# Designing a minibinder against an isochorismatase family protein

This site on an isochorismatase family protein poses a mixed chemical problem. A strand edge offers backbone hydrogen bonds, while the surrounding helices and loops set hydrophobic side chains beside polar and acidic ones. Structures and binding outcomes here are all computed, and none is measured.

Target sequence: MREKNIDTVVITGYMTQMCCDTTARQAMHPGFSVEFISDATGTLQISNEAGTVTAEELHRAILVTQAMRFSKVLTTEQWIKDLV

Starting binder, 93 residues: HHHHRVLLLTVPSSSGGRNRLIVIILYETPEGLPNQIRVLREEIRRLIAVARDAGVRDPERQTRVPAAGDEAEDVRLRRLQIIRLVRLIRRHQ

The predicted pose of the binder on its target:
Amino acid sequence: MREKNIDTVVITGYMTQMCCDTTARQAMHPGFSVEFISDATGTLQISNEAGTVTAEELHRAILVTQAMRFSKVLTTEQWIKDLV
Amino acid sequence: HHHHRVLLLTVPSSSGGRNRLIVIILYETPEGLPNQIRVLREEIRRLIAVARDAGVRDPERQTRVPAAGDEAEDVRLRRLQIIRLVRLIRRHQ
Repeated sequence: MREKNIDTVVITGYMTQMCCDTTARQAMHPGFSVEFISDATGTLQISNEAGTVTAEELHRAILVTQAMRFSKVLTTEQWIKDLV
Repeated sequence: HHHHRVLLLTVPSSSGGRNRLIVIILYETPEGLPNQIRVLREEIRRLIAVARDAGVRDPERQTRVPAAGDEAEDVRLRRLQIIRLVRLIRRHQ
């Protein structure tokens, strides 16, 4: 086991459906394990010609999609416990 | 235009040899900051503190992949993948 090589990408930040989602999917494709931190990502309510979604609805939808195929979705507390 | 800051932290494994790269995507929205964004900043700060205790660098000073050790070919390939991810973050789909 190589201790110096990066094999896991941890996603935090803003916005959940944009750069967070994109980065997680792009990390999964070349073979990284991806950990998507649910309470360290977030978004805003979005309104456009397709409709309106609240921030909470949008965030939850992206988390569900991430957990479906792309990443392990976990809270900051779970992530910290996994480090120890 | 998209204004993202991406901070990269390397966290040595404590649980079985996995090395983690924390990607912290910071985006200042002009529409204001709902409570979820405030909570996000607090949680990111907690992740940074855990990473510092595990021997990672200050996030403000780490905006790109640092040079790696002797396993140059594997490390270089992983660095290229990380650089691609950073560029995708900055482009913002």

The binder pairs its second strand with target residues T8 to Y14. Its first helix lies against target A40, T76 and W79, and its third helix meets target T23 and F32. A script chooses the edits, applying each set to the best design so far.

## The paired strand and its flanks

The predicted outcome of R20F+L21V for target engagement is a loss. In the starting binder, R20 lies across target V10 and W79 and forms a salt bridge with target E35, while L21 pairs through its backbone with target T8 and V10. Phenylalanine cannot keep the salt bridge, a plausible cost, but the new complex is too uncertain to show which edit matters.

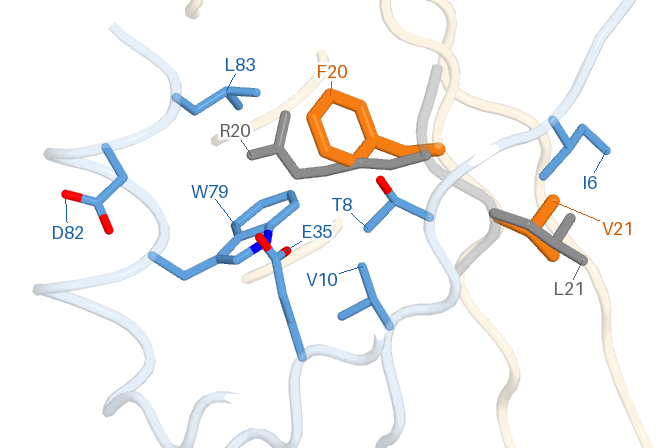
R20F+L21V near target I6, V10, E35 and W79, with old side chains gray, new ones orange and target residues blue. These views use one predicted model apiece and draw its polar contacts as dashes; the text goes by what most predictions agree on, which may be fewer bonds.

For G17R+N19T+Q36R+I44S, the predicted change in binding is a decrease. Binder N19 had anchored one end of the strand against target K4, I6 and D7, while the other three positions made little or no contact. Disturbing that anchor or the neighbouring loop glycine could be responsible, though no reliable pose emerges.

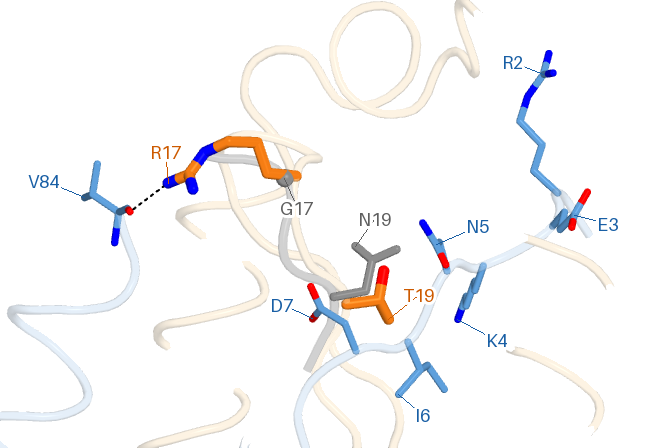
N19T and G17R near target K4, N5, I6 and D7.

With E71N+D74F+L85F+L88E, predicted affinity stays at the starting level. All four sit in the third helix, where L85 and L88 had rested against target Q26. The binder shifts, none of the new side chains holds a contact, and its R78 and Q81 leave target F32. This helix's contacts appear dispensable, but the edits are not kept.

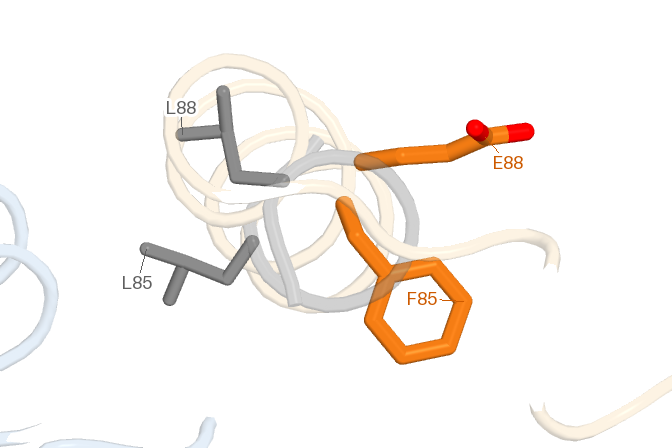
L85F and L88E, with the old binder overlaid on the new pose and no target residue close enough to draw.

G16I+R20M+L21I is predicted to be unfavorable for binding. It replaces a loop glycine, a third-helix contact with target F32, and the same two strand residues as before. No dependable pose results. Both designs that alter this pair remove the charge facing target E35 and put a β-branched residue at binder position 21, so either change could be the cause.

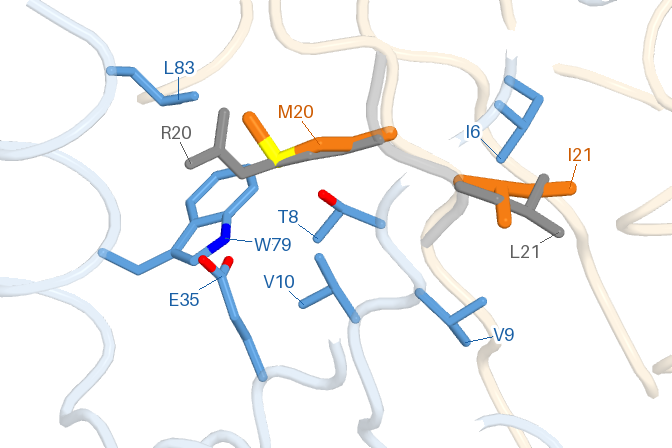
R20M and L21I near target I6, V10, E35 and W79.

In the I25H+E42A variant, the modelled interaction is strengthened. Binder H25 keeps isoleucine's backbone pairing with target T12 and Y14 and its contact with target C19 and C20. It also reaches target G13 and hydrogen-bonds to target T23, which an aliphatic side chain cannot do. Binder position 42 makes no lasting contact either way, so histidine is the likelier contributor, though it is not tested alone. Both edits are carried forward.

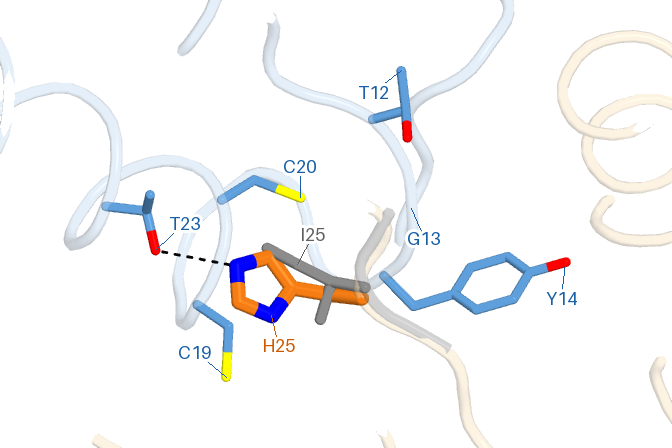
I25H among target T12, G13, Y14, C19, C20 and T23.

## The rim of the interface

The predicted outcome of R18Y+Q36Y+R64Y+V75N is no real change. Binder Y36, in the first helix, hydrogen-bonds to the backbone of target T43 and L44, and binder Y64 and N75 reach target N5. However, binder position 18 loses its newly formed salt bridge to target E35, and N19 rearranges its hydrogen bonds. Gains and losses may cancel, and the edits are dropped.

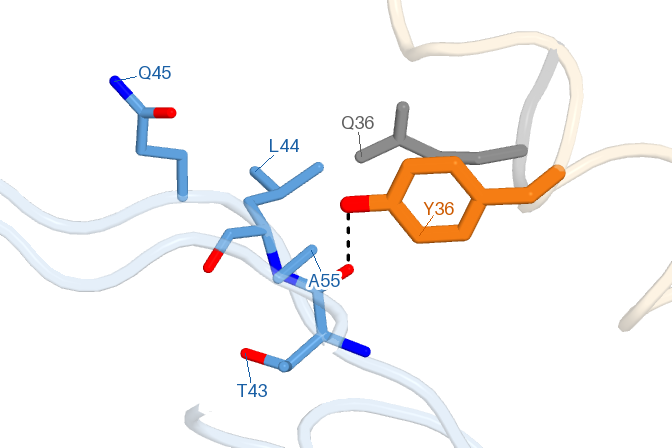
Q36Y beside target T43, L44, Q45 and A55.

For Q36Y+Q62P, binding is computed to stay about level. Tyrosine again turns a glancing contact into a hydrogen bond with the backbone of target T43, while the proline, in the second helix, stays clear of the target. Extra contact with this loop seems to add little, and neither edit is kept.

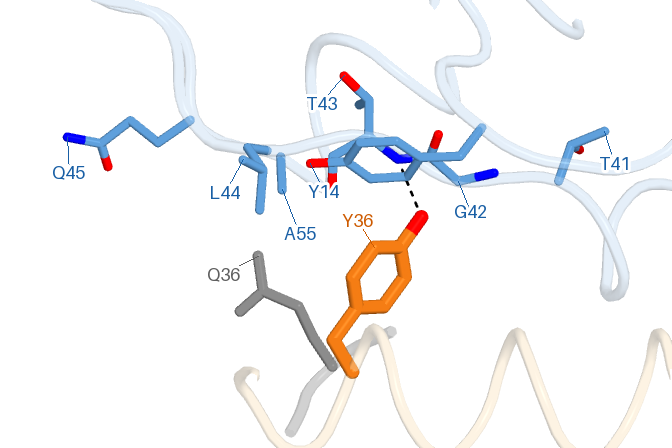
Q36Y beside target G42, T43 and L44.

D53H leaves predicted affinity about where it was. Neither side chain at this first-helix position holds onto the target, which fits the result. Elsewhere, binder R18 trades target E35 for target S33. The edit is set aside.

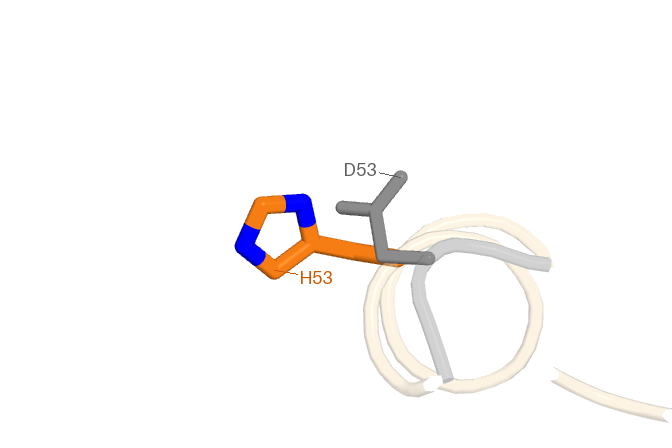
D53H, with no target residue close enough to draw.

I82Y is predicted to be favorable for binding. This third-helix residue lies against target I6 and F32 both before and after. The larger aromatic ring may cover that hydrophobic patch better, although the unchanged partners do not establish why. As the only edit, it earns the credit and is carried forward.

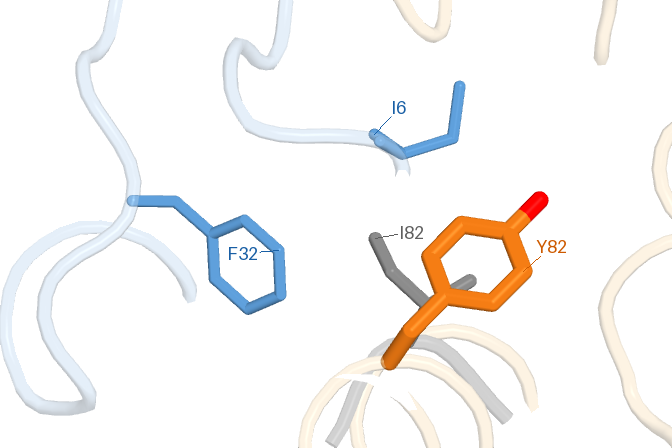
I82Y against target I6 and F32.

## The strand and the first helix

In the N19W+V23N+L40D+E43H variant, the modelled interaction is greatly weakened. Binder N19 had hydrogen-bonded to target N5, D7 and T8, and binder V23 had paired with target V10 and T12. In the first helix, L40 had covered target Y14 and A40, with E43 near target D39. The pose becomes unreliable. Placing polar groups at two hydrophobic positions may be costly, but the four edits cannot be separated.

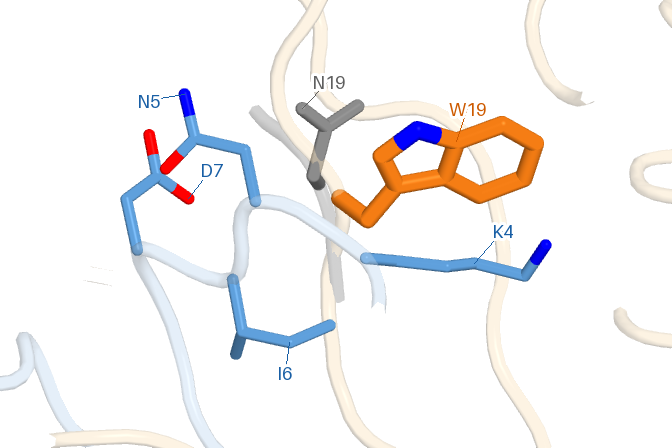
N19W near target K4, N5, I6 and D7.

The predicted outcome of V23N+L26I is a large loss. Binder L26 only grazed target Y14, whereas V23 sat mid-strand with its side chain against target T23. Again the complex cannot be placed with confidence. V23N appears in both large losses, which suggests, without isolating it, that a polar amide with weaker strand preference suits this spot poorly.

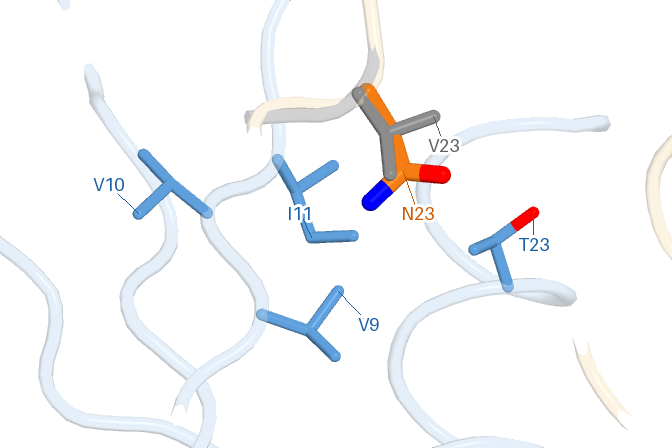
V23N near target V9, V10, I11 and T23.

For V6E+N35D+E43I+R46I, the predicted change in binding is an increase. Binder E43 had sat close to the like charge of target D39, and I43 now contacts target T12 instead. Binder position 46 gives up a salt bridge with target E77 to nestle against target I37, T76 and W79. The pose shifts, bringing binder V39 onto target Y14 and A40, while binder E6 and D35 add little direct contact. Less repulsion and better hydrophobic fit plausibly explain the gain. All four edits are carried forward.

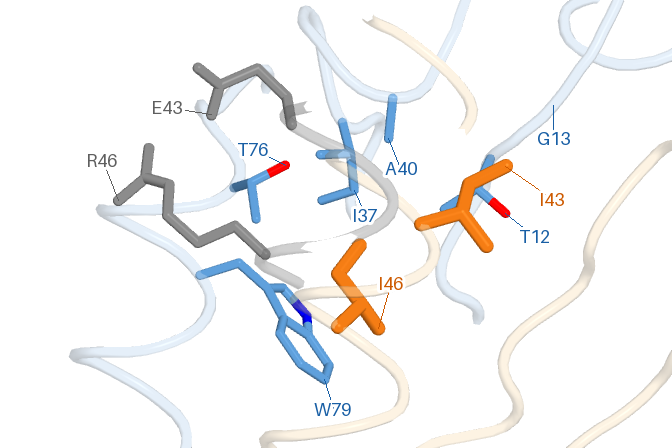
R46I and E43I near target T12, I37, T76 and W79, with the old binder overlaid on the new pose.

With Y27R+A49P, predicted affinity falls below that of the best design so far. Binder Y27, on the paired strand, had rested against target Y14 and M15, and arginine keeps neither contact. Binder position 49 moves from target I80 to L83, and neighbouring V50 loses target W79. The missing aromatic ring, a proline straining the first helix, or both could account for this.

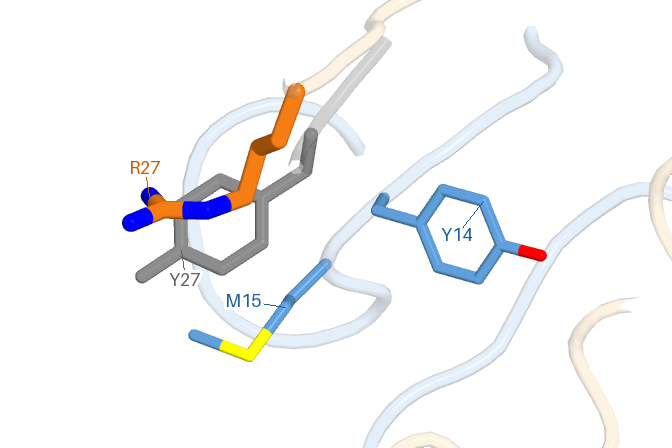
Y27R near target Y14 and M15.

## The ends of the first helix and the loops

L33Y+R79M is predicted to be favorable for binding. Near the start of the first helix, binder L33 touched only target Y14, whereas tyrosine also spans target M15, T43 and L44. Binder position 79, in the third helix, has no stable contact before or after. The broader ring may help, though its effect is not isolated. Both edits are carried forward.

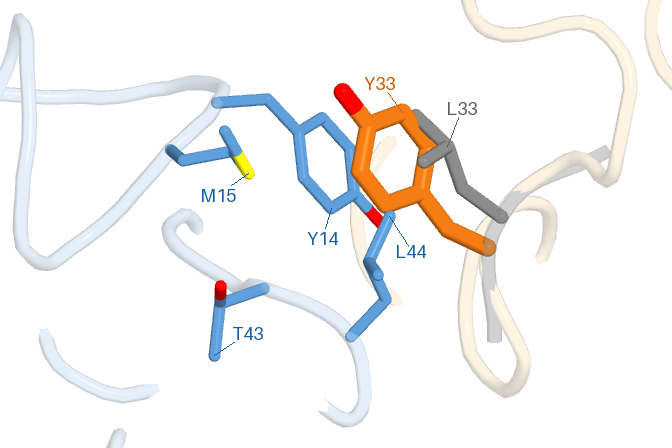
L33Y among target Y14, M15, T43 and L44.

In the S13T+Y33L+D53H+R57E variant, the modelled interaction is strengthened. The restored binder L33 loses all of tyrosine's contacts, so that ring is evidently not essential. Binder H53 touches target L83, as aspartate had come to do, and the two loop edits make no lasting contact. Elsewhere, binder Q36 meets target Y14 and binder R38 hydrogen-bonds to the backbone of target T41. The edited residues' own contacts do not explain the gain. All four edits are kept.

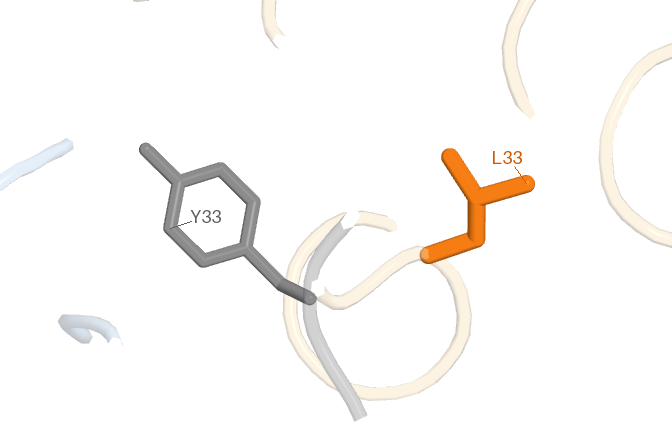
Y33L, with the old binder overlaid on the new pose and no target residue close enough to draw.

The predicted outcome of S14I is essentially no change. This binder loop residue loses its hydrogen bond to the backbone of target V84, and isoleucine finds no partner. That peripheral bond appears to matter little, and serine stays.

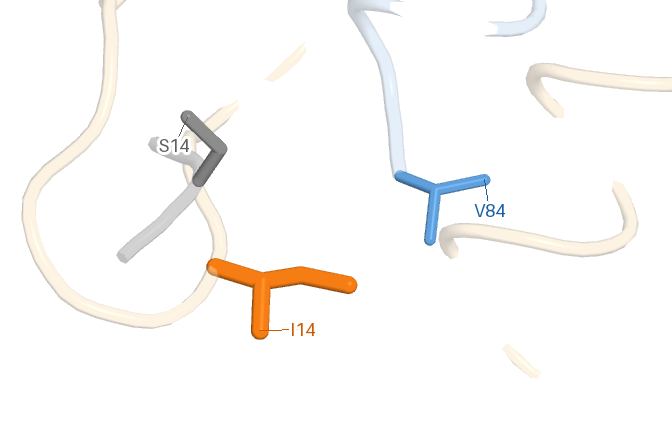
S14I near target V84.

For E6R+D35N+E57R+Y82I, binding is computed to stay about level. Binder position 35 still hydrogen-bonds to target Y14, now through backbone, while binder R38 loses its bonds to target D39 and T41. The other three positions make little or no contact. That includes binder Y82, which has left the target by now and may therefore be replaceable. These edits are not kept.

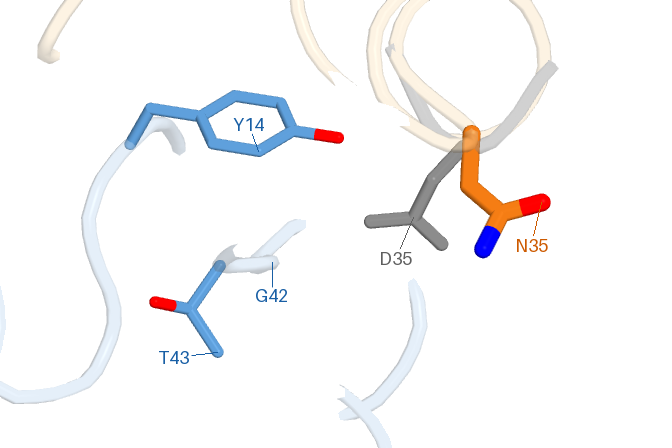
D35N near target Y14, G42 and T43.

## What the target wants

The best design overall is the one produced by S13T+Y33L+D53H+R57E. It has a confidently modelled interface and is predicted to bind far better than the start, from which it differs by V6E+S13T+I25H+N35D+E42A+E43I+R46I+D53H+R57E+R79M+I82Y.

Final sequence: HHHHRELLLTVPTSSGGRNRLIVIHLYETPEGLPDQIRVLRAIIRILIAVARHAGVEDPERQTRVPAAGDEAEDVRLRMLQYIRLVRLIRRHQ

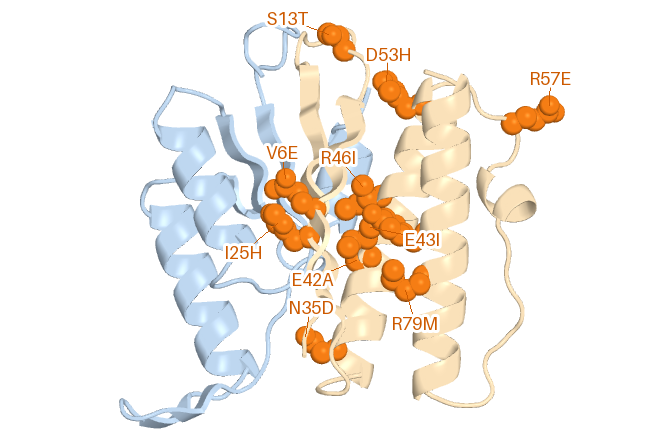
The whole final complex, with the target pale blue, the binder pale orange and side chains that differ from the start as orange spheres.

The predictions favor an intact strand pairing, carried by binder positions 19, 21, 23 and 25. Along that strand they favor asparagine at 19, arginine at 20 facing target E35, and hydrophobic L21 and V23. Histidine at 25 combines contact with target C19 and C20 with a hydrogen bond to target T23, and aromatic Y27 rests against target Y14.

On the binder's first helix, they favor aliphatic residues at 39, 43, 46 and 50, covering target Y14, A40, T12, I37 and W79. Tyrosine at binder position 82 helps while it meets target I6 and F32, but the third helix makes no stable contact in the final pose.

The predictions argue against an acid near target D39, a polar residue at binder position 23, an uncharged one at 20, and proline within the first helix, although each was tested only alongside other edits. Extra hydrogen bonds at the rim bring no reliable predicted gain.